Designing a minibinder against a Spiroplasma PemK/MazF toxin

The target was a PemK/MazF family toxin from a type II toxin-antitoxin system of an unclassified Spiroplasma. Its site combined the C-terminal helix with neighbouring strands and loops.

Target sequence: MKINIRQWNIYLAWVPYTENFSKRETRPVIVIRKHGGDVIILPITSQIEKKYQFDLEINLNLPSLIKVGNIQSINQKDIIAPYQNLVTKKIIYLNKNKKLEIINNLNKLFTE

Starting binder, 80 residues: HHHHHHDEDEEEEDEEDAEDEAMMLEFGRKYWPTIQKLLAEAEKNGMSEAQFLAAMSKRERAMFLLVMHYGEEYQKLQAQ

Predicted starting complex, target first:
Amino acid sequence: MKINIRQWNIYLAWVPYTENFSKRETRPVIVIRKHGGDVIILPITSQIEKKYQFDLEINLNLPSLIKVGNIQSINQKDIIAPYQNLVTKKIIYLNKNKKLEIINNLNKLFTE
Amino acid sequence: HHHHHHDEDEEEEDEEDAEDEAMMLEFGRKYWPTIQKLLAEAEKNGMSEAQFLAAMSKRERAMFLLVMHYGEEYQKLQAQ
Repeated sequence: MKINIRQWNIYLAWVPYTENFSKRETRPVIVIRKHGGDVIILPITSQIEKKYQFDLEINLNLPSLIKVGNIQSINQKDIIAPYQNLVTKKIIYLNKNKKLEIINNLNKLFTE
Repeated sequence: HHHHHHDEDEEEEDEEDAEDEAMMLEFGRKYWPTIQKLLAEAEKNGMSEAQFLAAMSKRERAMFLLVMHYGEEYQKLQAQ
């Protein structure tokens, strides 16, 4: 099935580790924008014990952090599937308030 | 079959998309002058845009590309 990549939607994707580009793992990402053959994304982690500046809390299948400070481009081919609730199989979407929080933190990030 | 979510959901969906776009357009507008200043500095140093982007961190490059896109879109809309 062809994956329709849409802004503000959450996908499962292959994402390189921030500190080691030779390693990749699958994790949820928020798509901020397509750019050519790439996609600008925010990675999401369930490792909530280390909350950094600009991280935002979000409840997905697990309590999670949106790593706004780790904004990056990945190849569109690394997008695997829409991110789903593991029990209901419904696609998990961002609400408007979370989008506003993301944009607020992008502003803070840019001025830092 | 004609889709009728709550009578006129096409308008509601378009309004939500417009709000999302407006938020990013405002982000682009706000930082457009900063990005133009950075590009001018890169040009003074003999760097192409591609060289400038390649010298950035992954985070900086993503942020720069967002502002380039939405800032340029804002400029196009102001020209209408």

All structures and binding changes here were computed predictions, not experimental observations. The binder met the site with its first and third helices. Each candidate carried mutations in the working design, the best binder up to that point, and was compared with it.

The first candidate, with glutamine in place of Arg59 and histidine in place of Met63, was predicted to bind worse. Both original residues, on the third helix, had rested against the target's Ile71 and Leu109, with Arg59 also reaching Gly69, and Met63 reaching Leu106 and Phe110. Shorter polar side chains may have suited this greasy patch poorly, but the model found no reliable pose to show it.

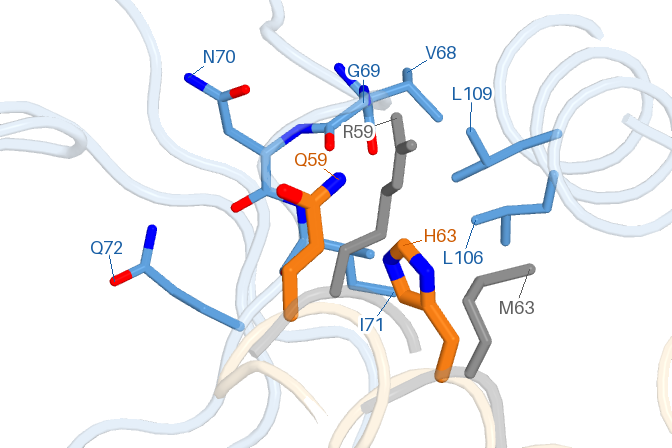
Glutamine 59 and histidine 63 laid onto the earlier pose near the target's Ile71, Leu106 and Leu109, with old side chains gray, new ones orange and target residues blue. Dashes in these pictures mark polar contacts in a single prediction; a bond that most other predictions lack is treated as absent in the text.

With glutamate in place of Arg59 alone, predicted affinity fell. The binder's placement became uncertain, suggesting that arginine's long stem against the target's Gly69, Ile71 and Leu109, its positive charge, or both mattered.

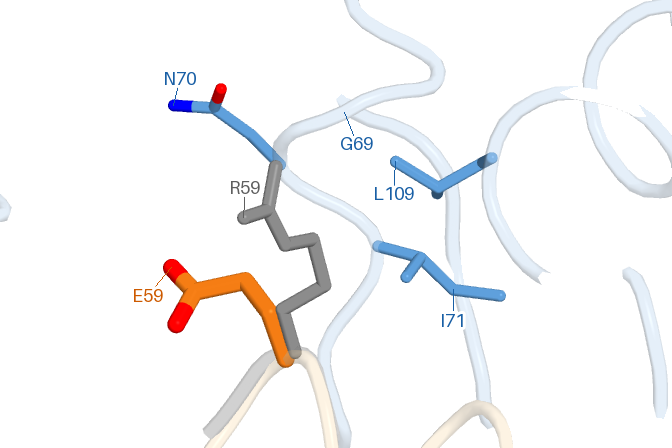
Glutamate in place of Arg59, near the target's Gly69, Ile71 and Leu109.

Tyrosine in place of Arg59, together with glycine in place of Tyr70, was predicted to be harmful. Tyr70, on the third helix, had hydrogen-bonded to the target's Gln7 and touched Arg33. Glycine offered no side chain for this, and a rigid ring may have been a poor substitute for arginine, but no dependable complex emerged.

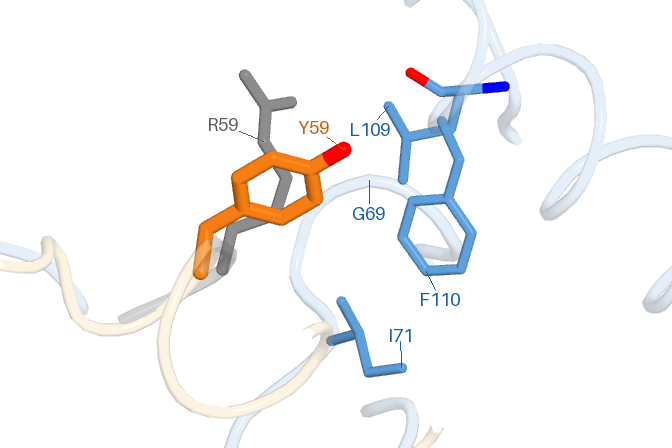
Tyrosine in place of Arg59, near the target's Ile71, Leu109 and Phe110.

Predicted affinity fell sharply with glutamate in place of Asp20 and proline in place of Leu66. Asp20 had formed a salt bridge with the target's Lys99, while Leu66 had lain against Ile32, Arg33 and Ile40. The model could not place this candidate securely. Glutamate kept the charge, so helix-breaking proline was the likelier cause.

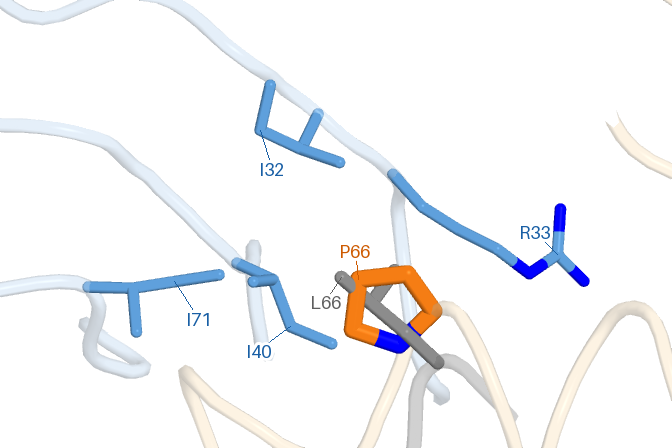
Proline in place of Leu66, laid onto the earlier pose near the target's Ile32, Arg33 and Ile40.

A candidate with phenylalanine in place of Met23 and alanine in place of Ile35 was predicted to bind worse. On the first helix, Met23 had touched the target's Leu100 and Ile103, and Ile35 had touched Phe110. Crowding at one spot or a gap at the other was plausible, though the pose was too doubtful to tell.

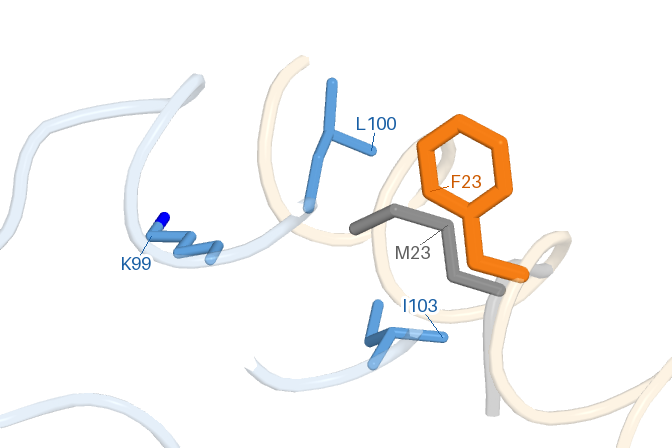
Phenylalanine in place of Met23, near the target's Lys99, Leu100 and Ile103.

With valine in place of Asp20, predicted affinity rose greatly. Valine gave up the salt bridge to the target's Lys99 but still touched that residue and Trp8. An aromatic ring and a lysine's hydrocarbon stem probably favored a nonpolar neighbour over a partly buried charge. The binder's Glu16 and Glu19 also gained packing against the target's Lys96, while Tyr70 lost its contact with Arg33. This became the working design.

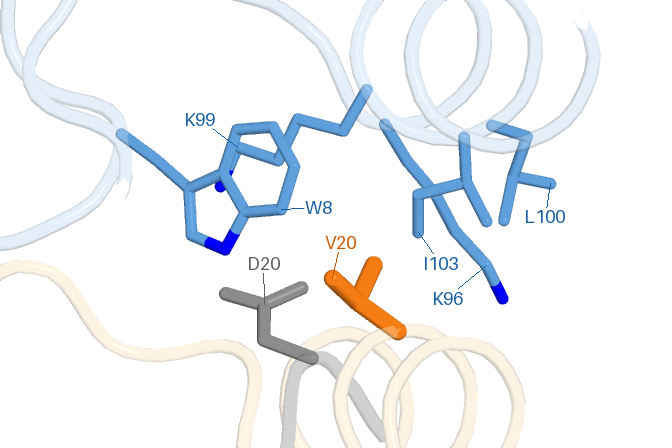
Valine in place of Asp20, near the target's Trp8, Lys99 and Ile103.

Aspartate in place of Glu16 and phenylalanine in place of Tyr31, both on the first helix, were together predicted to be helpful. The shorter acid moved its salt bridge from the target's Lys99 to Lys96 and gave up a backbone hydrogen bond. Phenylalanine lost tyrosine's hydrogen bonds to the target's Asn107 and its contact with Thr111, but stayed against Asn107 and Phe110. Those bonds thus appeared dispensable, although neither mutation could be credited alone. Both were carried forward, and the working design now had Asp16, Val20 and Phe31.

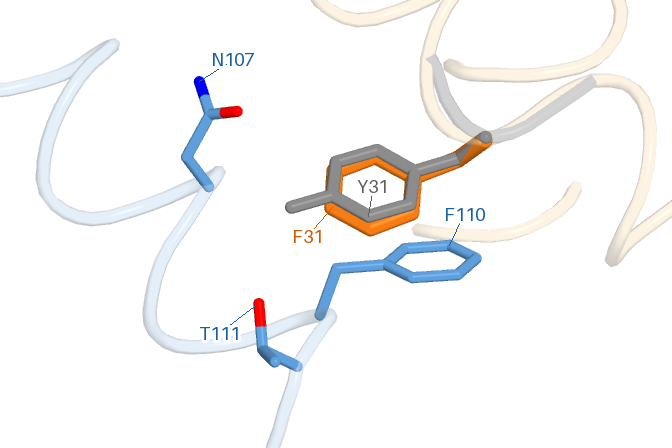
Phenylalanine in place of Tyr31, near the target's Asn107, Phe110 and Thr111.

Aspartate in place of Glu19 with asparagine in place of Tyr70 was predicted to bind worse. Aspartate kept the salt bridge to the target's Lys96 but no longer reached Leu100. Asparagine hydrogen-bonded to the target's Arg33 instead of Gln7, and the binder's His69 lost its own bond to Arg33. A new salt bridge from the binder's Glu73 to Arg33 apparently did not compensate.

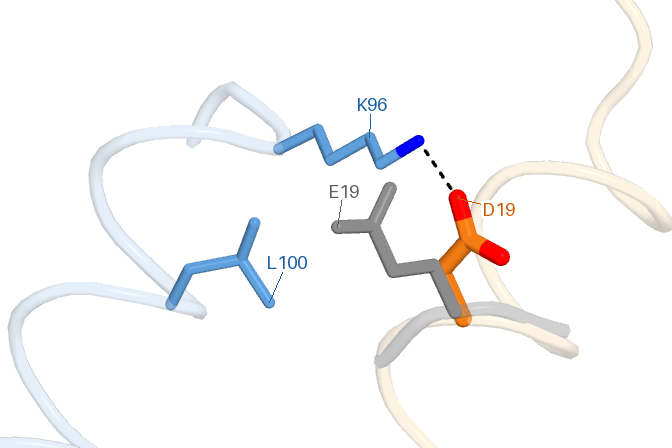
Aspartate in place of Glu19, near the target's Lys96 and Leu100.

Serine in place of Phe27 combined with arginine in place of Met63 was predicted to be very harmful. Both original residues had covered the target's Leu106 and Phe110. Removing a ring and adding a charge probably spoiled this hydrophobic centre, and no convincing pose remained.

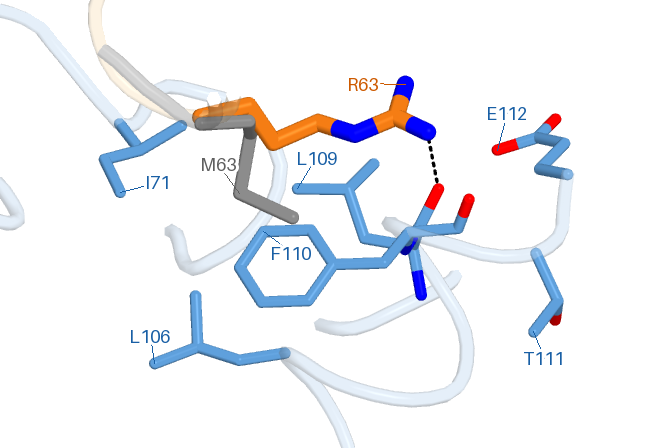
Arginine in place of Met63, near the target's Ile71, Leu106, Leu109 and Phe110.

Given valine in place of Met23 and leucine in place of Lys58, predicted affinity fell. Valine kept contact with the target's Ile103 and added Leu100, but leucine only grazed Gln72, where lysine had rested. The binder's Asp16 also lost its salt bridge and Thr34 left the target's Phe110, hinting at a less favorable seating overall.

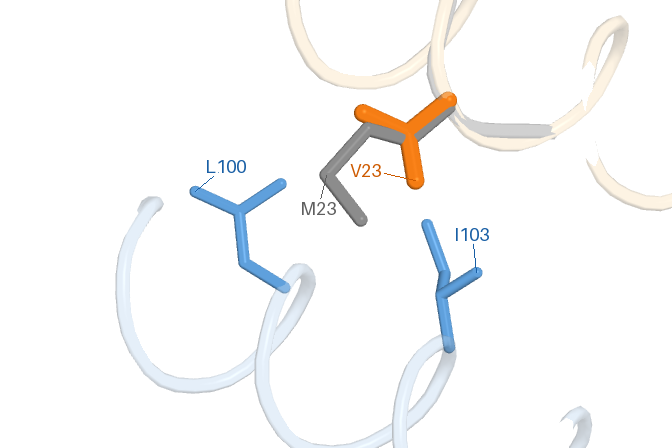
Valine in place of Met23, near the target's Leu100 and Ile103.

Methionine in place of Glu15 was predicted to be harmless, with no real gain. This first-helix glutamate had only brushed the target's Lys96, and methionine made no lasting contact, as might be expected at the rim. It was not kept.

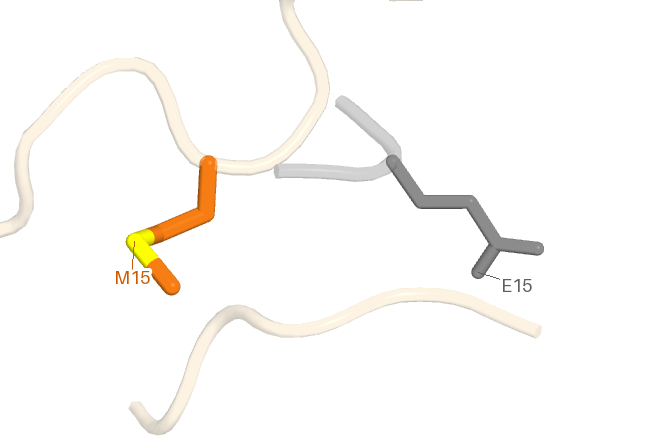
Methionine in place of Glu15, with the old binder laid onto the new pose and no target residue close enough to draw.

Lysine in place of Arg59 and isoleucine in place of His69 left predicted affinity about level. Lysine kept a positive charge and contact with the target's Gly69 and Leu109, though not Ile71. Isoleucine lost histidine's hydrogen bond to the target's Arg33 but lay against Arg33 and His35, while the binder's Tyr70 picked up a bond to Arg33. Gains and losses may have cancelled, and the working design stayed unchanged.

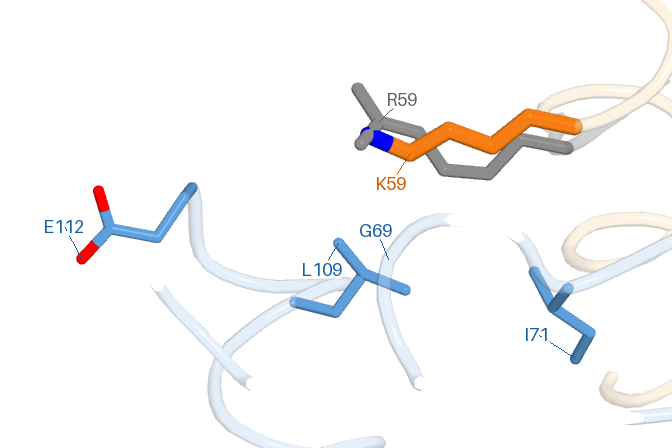
Lysine in place of Arg59, near the target's Gly69, Ile71 and Leu109.

Paired with asparagine in place of Leu65, lysine in place of Arg59 was predicted to bind worse. Both new residues formed hydrogen bonds, asparagine to the target's His35, where leucine had simply packed, and lysine to the Gly69 backbone. However, the Asp16 salt bridge disappeared, and the binder's Thr34 and Met63 lost the target's Phe110 and Leu106, respectively. Lysine had been tolerated in the previous pairing, which cast suspicion on asparagine without isolating it.

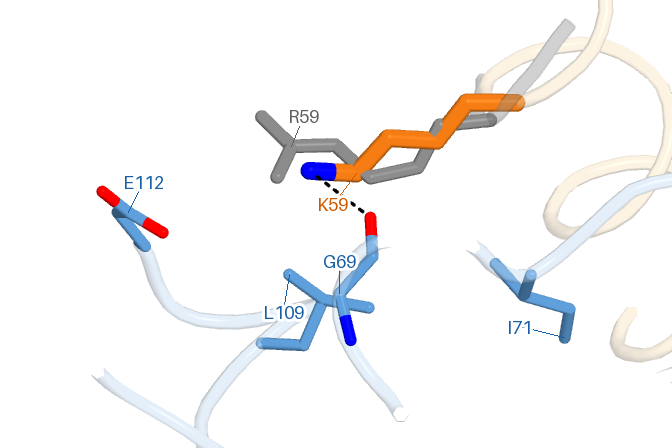
Lysine in place of Arg59, near the target's Gly69, Leu109 and Glu112.

Serine in place of Phe27, on its own, was predicted to be harmful. A hydrogen bond to the target's Asn107 replaced the ring's packing across Leu106, Asn107 and Phe110, apparently a poor trade. The drop was smaller than when Arg63 accompanied it, suggesting that arginine had done additional damage.

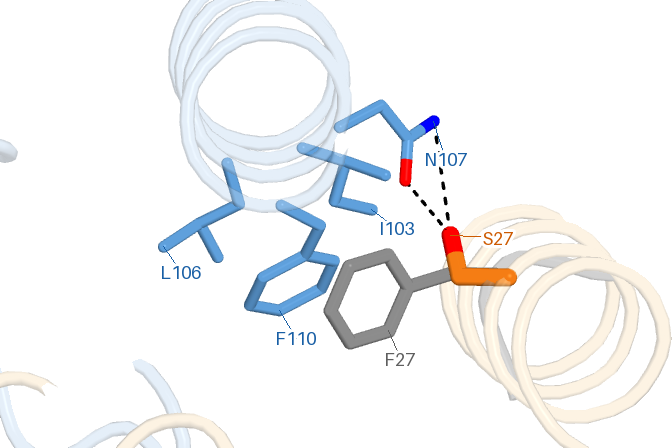
Serine in place of Phe27, near the target's Leu106, Asn107 and Phe110.

Predicted affinity fell with aspartate in place of Glu15 and glutamate in place of Lys30. Position 15 lost its faint touch on the target's Lys96, and position 30 skimmed Asn107 as before. These marginal contacts did not explain the result.

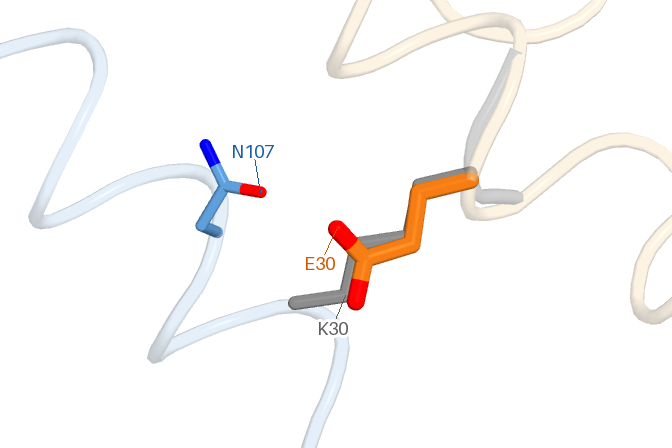
Glutamate in place of Lys30, near the target's Asn107.

A candidate with glutamine in place of Leu65 and methionine in place of Leu66 was predicted to bind much worse. Glutamine still touched the target's His35, and methionine added Ile40 to leucine's contacts with Ile32 and Arg33. The binder's Thr34 and Met63 again lost the target's Phe110 and Leu106, so the central packing may have loosened, though the contacts hardly accounted for so large a fall.

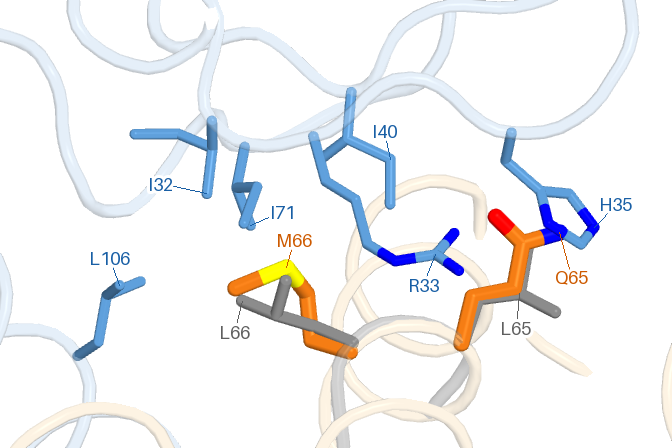
Glutamine in place of Leu65 and methionine in place of Leu66, near the target's Ile32, Arg33, His35 and Ile40.

The best design overall had aspartate in place of Glu16, valine in place of Asp20 and phenylalanine in place of Tyr31. It was predicted to bind far better than the start, with a confidently modelled interface.

Final binder: HHHHHHDEDEEEEDEDDAEVEAMMLEFGRKFWPTIQKLLAEAEKNGMSEAQFLAAMSKRERAMFLLVMHYGEEYQKLQAQ

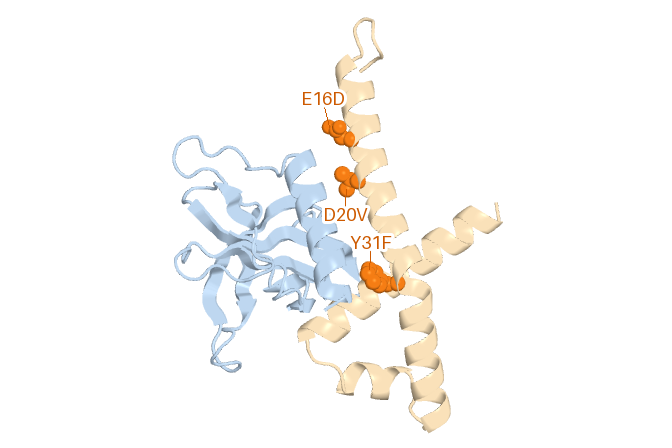
The final complex, with the target pale blue, the binder pale orange and the side chains that differ from the start as orange spheres.

For this target, the predictions favored broad nonpolar coverage of the C-terminal helix and its neighbours. The binder's Val20 and Met24 covered the target's Trp8, Met23 and Met24 met Ile103, and Phe27, Phe31 and Met63 surrounded Phe110. The clearest single-mutation evidence supported a small hydrophobic residue at binder position 20 and a large one at 27. At the edges, the favored design had acids at 16 and 19 facing the target's Lys96, a long positive side chain at 59, leucines at 65 and 66, and Tyr70 bonded to the target's Gln7. The predictions argued against an acid at 59 and, from paired mutations only, against polar residues at 63 or 65 and proline in the third helix. Trading hydrophobic packing for extra hydrogen bonds was not favored.